# Substitutions in a minibinder against a Reichenbachiella AIG2-like protein

The target was the gamma-glutamylcyclotransferase AIG2-like domain-containing protein from an unclassified Reichenbachiella.

Target sequence: MNTTQRLFVYGTLLQSHDNPYARLLRANARYLADGIFQGKLYQVDVYPGVLSSADPSHQVHGQVYEFDKANADQVLIQLDAYEGIGPDFSWPHEYVRESASIHCGEKTYTCWVYLYNRRVAEHQWIASGRFI

Starting minibinder: MIELTEEEIKFIEKFIKKYSKDLKSEDIEEFLKIAIKNGFKDLNLVSSLVKFLPSIHPEIVENSSEEEYLAYRRSKKKLAEIELELKIEKAKQ

Here is the predicted structure of the unmutated complex.
Amino acid sequence: MNTTQRLFVYGTLLQSHDNPYARLLRANARYLADGIFQGKLYQVDVYPGVLSSADPSHQVHGQVYEFDKANADQVLIQLDAYEGIGPDFSWPHEYVRESASIHCGEKTYTCWVYLYNRRVAEHQWIASGRFI
Amino acid sequence: MIELTEEEIKFIEKFIKKYSKDLKSEDIEEFLKIAIKNGFKDLNLVSSLVKFLPSIHPEIVENSSEEEYLAYRRSKKKLAEIELELKIEKAKQ
């Protein structure tokens, strides 16, 4: 099954953030929808991270972007490096990029998500599920 | 657009020479302080340093406290942002 690649963002790549990587994403992918990831959002540092959750009441709010198939790999490699994924970074990486279901109203999309790959403390949990 | 003090030049030369083996989170933070102070006026300076700093050695990560690790990651993200901004500026010429 041939699928168009999508990325769910919830942190510093959100449309409301003005950094060159957020601009790179917007220049190479189109905004598709607001979405909800079933997970917990944590204030890792000045930037956030998410962990998946089996509890459906845990919601992380973000945005889904859709790539042309030809562009996706090139952009994702650059975003991976920004998130500390790749041959230039020690394993285990700070984030891992995995597929997840993202709920956009009554539609569900399979999207890439950058999941946090290190320990977090529960006092860092952002209960609103929204990063500002 | 390029105005560097003699001390800033010496730091950058030393930083470039150390890039492969003995670069620590503190060195990256110090570089970023200099780049922020002068970096919007001297994109060639930041580009030169970022060009010679492709990665931090794994042993720095392995032996770091969580605070040091996060400082390292915060610094690497900022360097990546600066590098991309410089590439965008160069492409406009």

All structures and binding effects described here were predicted by computer, and none were measured in a laboratory.

## Design 1: A80W

A80W, in binder helix 4, weakened predicted binding. The alanine had rested against target Y21, and tryptophan kept that contact while also reaching target A81 and F89. The added contacts did not explain the loss, though the bulky ring may have fitted awkwardly.

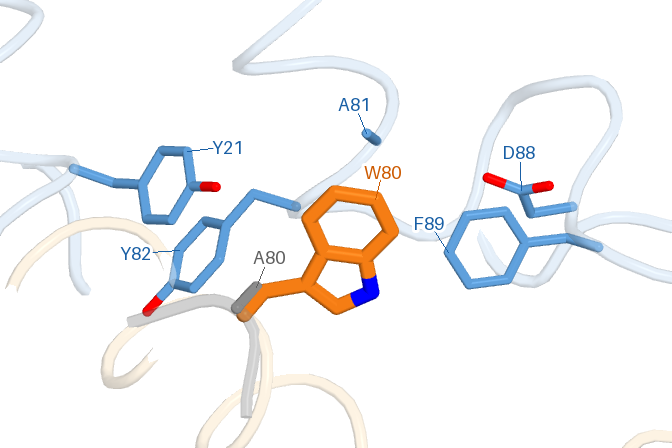
A80W near target Y21, A81 and F89, with the old side chain gray, the new one orange and target residues blue. The close-ups each come from a single predicted structure, whose polar contacts are dashed; the text goes by what most predictions agree on, which may be fewer bonds.

## Design 2: E81D

Computed binding fell sharply with E81D in helix 4. The glutamate had lain against target P20, Y21 and Y82 and hydrogen-bonded to Y82, whereas the variant could not be placed reliably. Aspartate keeps the charge but is one methylene shorter, so reach probably mattered.

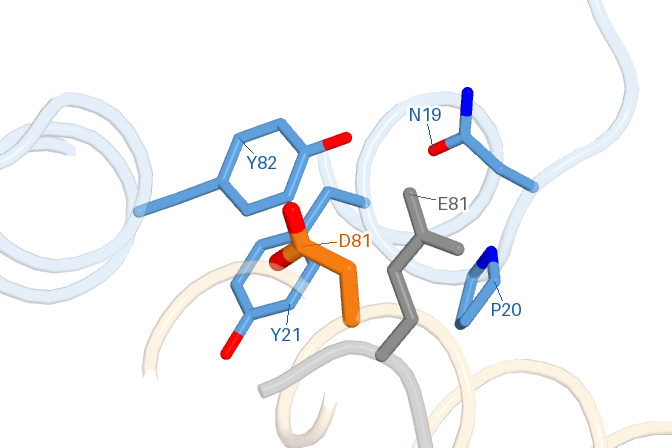
E81D laid onto the earlier pose, beside target P20, Y21 and Y82.

## Design 3: Y69F

Y69F, also in helix 4, made predicted binding much stronger and became the best design so far. Both rings sat against target E94 and R118, but contacts appeared elsewhere: binder I2, P54 and H57 met target P20, D88 and F89, respectively. Removing a hydroxyl, which is costly to bury without a partner, may have let the binder settle more closely.

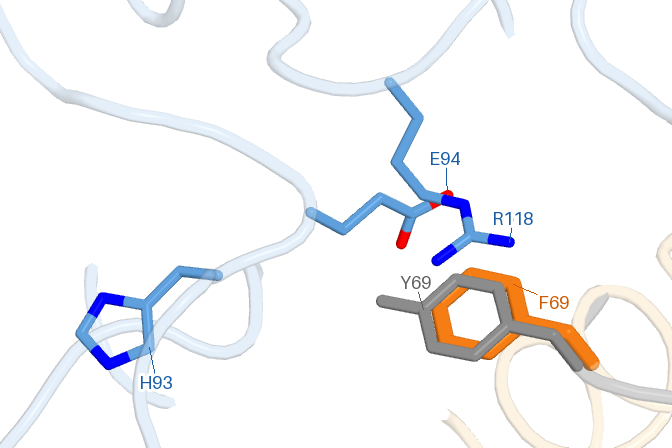
Y69F beside target H93, E94 and R118.

## Design 4: I36K/H57Y

Added to Y69F, I36K/H57Y was strongly disfavored by the calculation. Position 36, in helix 2, had no lasting target contact before or after. In helix 3, tyrosine lost the histidine's contact with target F89, and binder I2, P54 and P58 left target P20, D88 and S90. Neither substitution could be blamed individually.

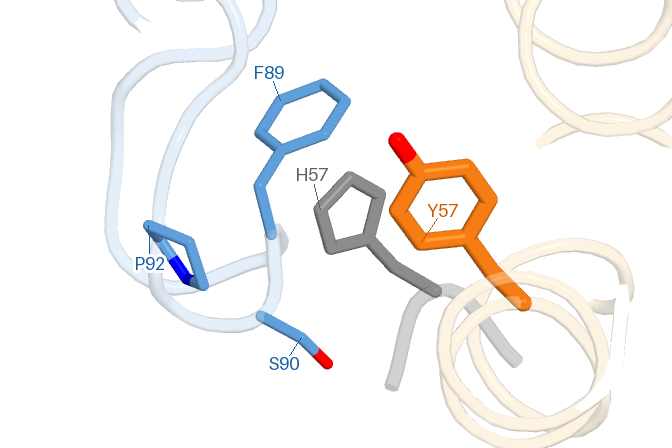
H57Y near target F89, S90 and P92.

## Design 5: E85I

Predicted binding was much weaker with E85I in helix 4. The glutamate had formed a salt bridge with target R23, which isoleucine cannot do. That loss plausibly explained why no dependable bound arrangement emerged.

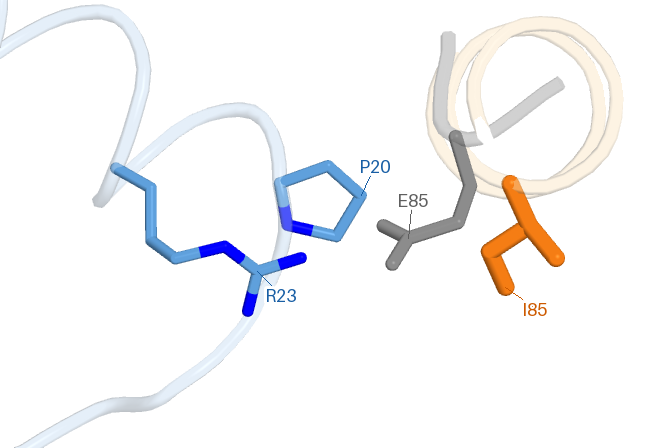
E85I laid onto the earlier pose, near target P20 and R23.

## Design 6: H57T/A80I

H57T/A80I sent computed binding far down. Binder H57 had touched target F89 and binder A80 target Y21, but the variant's placement was uncertain. Losing the histidine ring or crowding the alanine's site with a branched side chain could each have contributed.

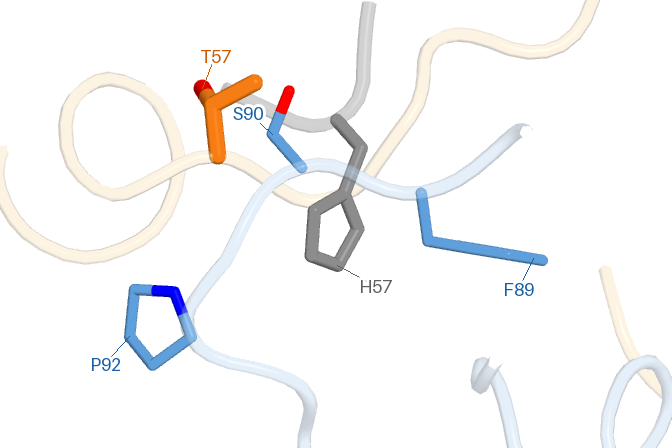
H57T laid onto the earlier pose, near target F89, S90 and P92.

## Design 7: F69H/K77R

The calculation heavily disfavored F69H/K77R, both in helix 4. Histidine stayed against target R118 but lost target E94. Arginine kept the lysine's contact with target Y82 and salt bridge to target E83, adding contact with target Y47 and a hydrogen bond to target T12. Despite these local gains, the contacts that had arrived with Y69F disappeared.

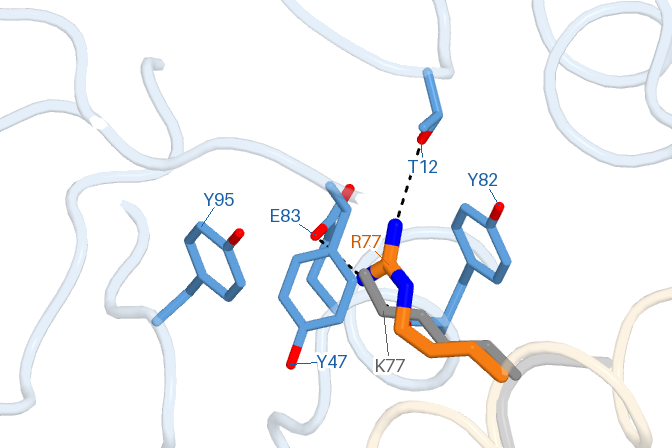
K77R among target T12, Y47, Y82 and E83.

## Design 8: I2E/F69L

With I2E/F69L, predicted binding became far weaker. Binder I2, in a loop, had touched target P20, and binder F69 had leaned on target E94 and R118. The variant gave no trustworthy complex. Either the charge beside a nonpolar proline or the loss of the aromatic ring might have been responsible.

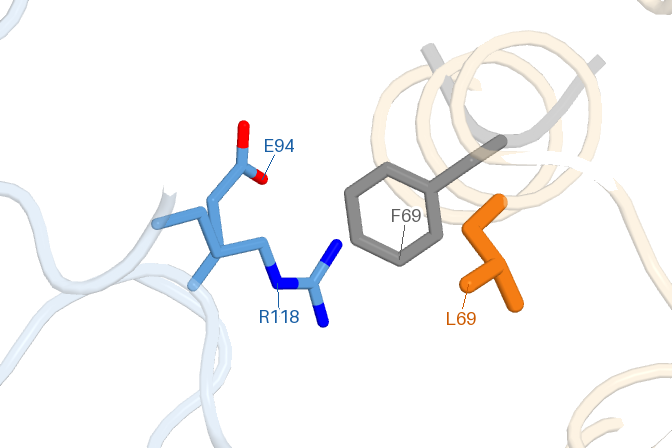
F69L near target E94 and R118.

## Design 9: K77R

K77R alone lowered computed binding greatly. Arginine retained target Y82 and the salt bridge to target E83 and reached target Y47, yet binder I2, P54 and H57 again lost their partners. This substitution was therefore harmful even without F69H, perhaps because the broader guanidinium group shifted the binder's seating.

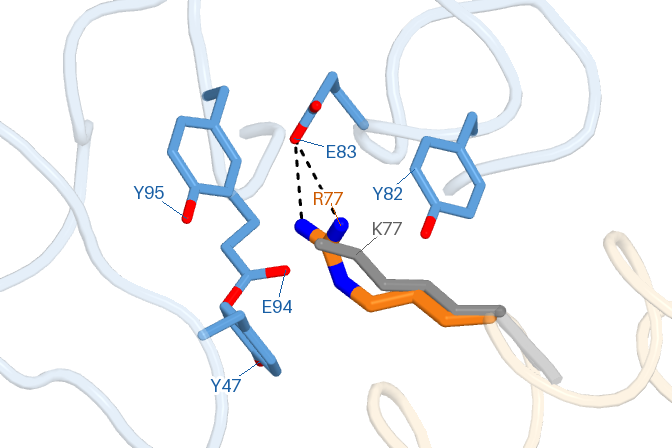
K77R beside target Y47, Y82, E83 and E94.

## Design 10: E81Y/E85A

E81Y/E85A left predicted binding much weaker. It removed both the carboxylate that hydrogen-bonded to target Y82 and the one paired with target R23. The modelled complex was too uncertain to reveal any replacement contacts, and the result agreed with the earlier sensitivity of each position.

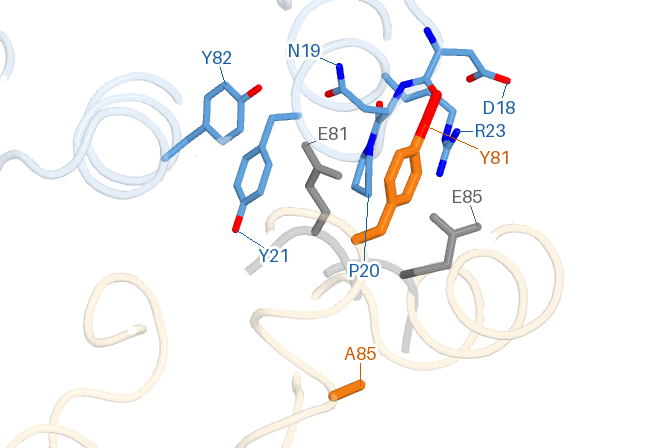
E81Y/E85A near target P20, Y21, R23 and Y82.

## Design 11: E85L

Computed binding dropped steeply with E85L. Leucine touched target P20 but gave up the salt bridge to target R23, while binder I2, H57 and P58 lost their contacts. As with isoleucine, a hydrophobic side chain seemed a poor exchange for the charge pair.

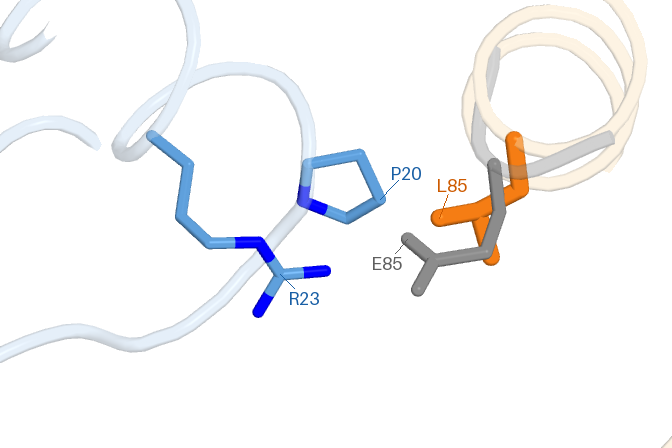
E85L beside target P20 and R23.

## Design 12: V61D/A80V

V61D/A80V was disfavored by a wide margin in the calculation. Binder V61, in helix 3, had only grazed target R118, and binder A80 had met target Y21. The variant found no reliable placement. A preference for alanine at position 80 would fit, but the new aspartate could equally have been the cause.

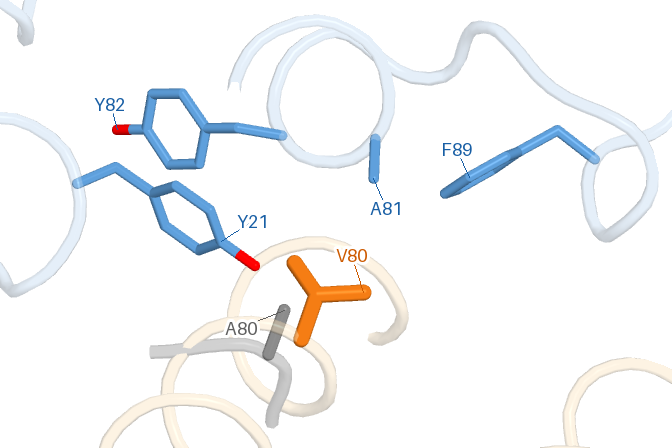
A80V near target Y21, A81, Y82 and F89.

## Design 13: V61I

Predicted binding was far weaker after V61I. The valine's glancing contact with target R118 gave way to no persistent contact at all. So small a change at the interface did not explain so large a loss.

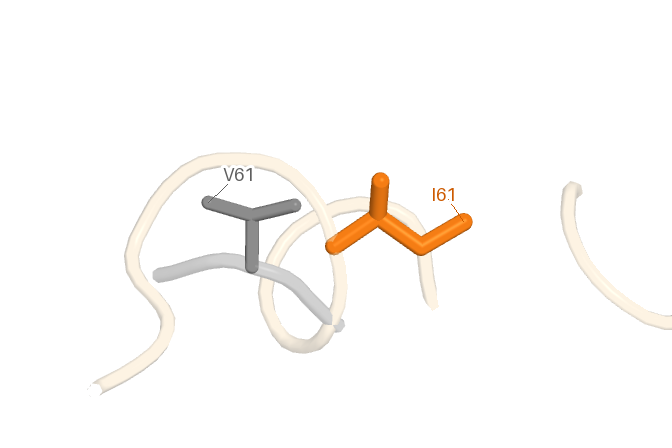
V61I with the old binder laid onto the new pose and no target residue close enough to draw.

## Design 14: E85D

Computed binding went down with E85D, though less than with isoleucine or leucine. Aspartate preserved the salt bridge to target R23 and touched target P20. However, binder H57 left target F89, and binder R73 lost its hydrogen bond to the backbone of target E83. Charge apparently mattered most here, with length also contributing.

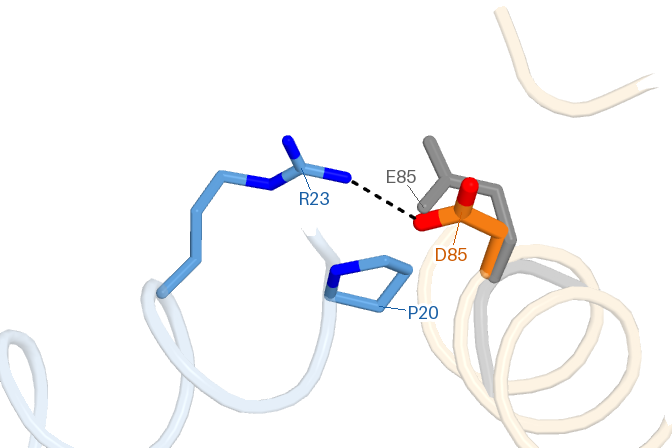
E85D beside target P20 and R23.

## Design 15: L70Y/K76Y

L70Y/K76Y, both in helix 4, strengthened predicted binding and joined Y69F in the best design so far. Leucine had touched only target D45, whereas binder Y70 also covered target V44 and hydrogen-bonded to target Y116. Binder Y76 kept the lysine's contact with target F89, now pairing aromatic side chains.

Elsewhere, binder H57 gained a hydrogen bond to the backbone of target P92, which binder V61 now touched too. The salt bridge from binder E66 to target R118 was lost, as was the bond from binder R73 to the backbone of target E83. The longer reach of Y70 was a plausible source of the gain, but neither substitution was tested alone.

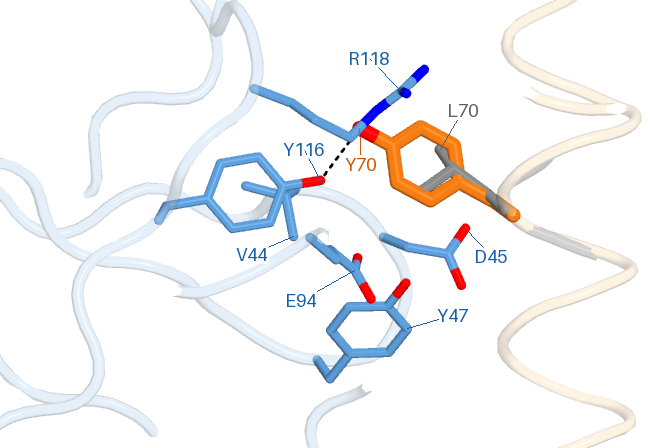
L70Y among target V44, D45, Y47 and Y116.

## Design 16: H57Y

On this new background, H57Y left predicted binding about the same, and it was not carried forward. Tyrosine kept the contact with target F89 and the backbone bond to target P92, adding contact with target S90 and a backbone bond to target E94. Binder R73 reached target Y47, and binder R73 and Y76 bonded to the backbones of target E83 and A81, respectively.

Losses may have offset these gains: binder P58 and V61 left target S90 and P92, and binder Y70 lost its bond to target Y116. The contrast with design 4 could have reflected either the absence of I36K or the changed background.

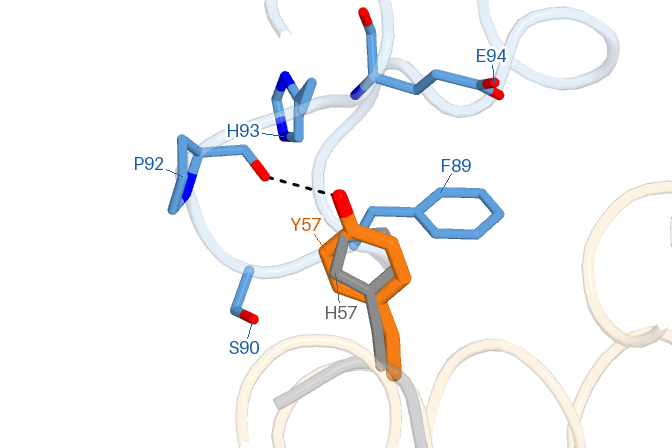
H57Y beside target F89, S90, P92 and E94.

## The final design and what the target wants

The best design overall was design 15, carrying Y69F/L70Y/K76Y. Its predicted binding was much stronger than that of the starting design, and its interface was modelled with confidence.

Final sequence: MIELTEEEIKFIEKFIKKYSKDLKSEDIEEFLKIAIKNGFKDLNLVSSLVKFLPSIHPEIVENSSEEEFYAYRRSYKKLAEIELELKIEKAKQ

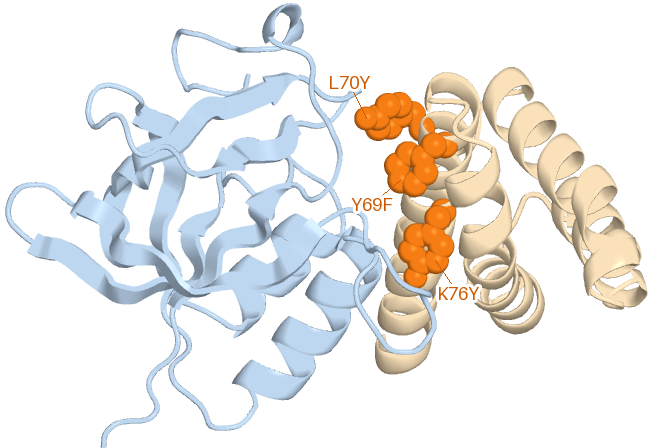
The final complex, with the target pale blue, the binder pale orange and the Y69F/L70Y/K76Y side chains as orange spheres.

The predictions favored an interface carried by binder helix 4, with phenylalanine at 69 against target E94 and R118, and the tyrosine pair at 70 and 76 facing target V44, D45, Y116 and F89. Binder R73, R74 and K77 formed salt bridges with target E94, D45 and E83, respectively. Of these, only position 77 was varied, and lysine was preferred to arginine.

Further along, the calculation favored a small alanine at 80 against target Y21 and full-length glutamates at 81 and 85 for target Y82 and R23. Binder L84, never varied, supplied hydrophobic contact with target P20, Y21 and L24. Support came from binder I2 on target P20, and from binder P54, H57, P58 and V61 along the target loop from D88 to P92. Position 57 tolerated tyrosine in the final background.

The predictions argued against bulk at 80, shortening or removing the acids at 81 and 85, arginine at 77 and isoleucine at 61. Even conservative substitutions could be costly, and extra contacts at one position often came with losses across the rest of the modelled interface.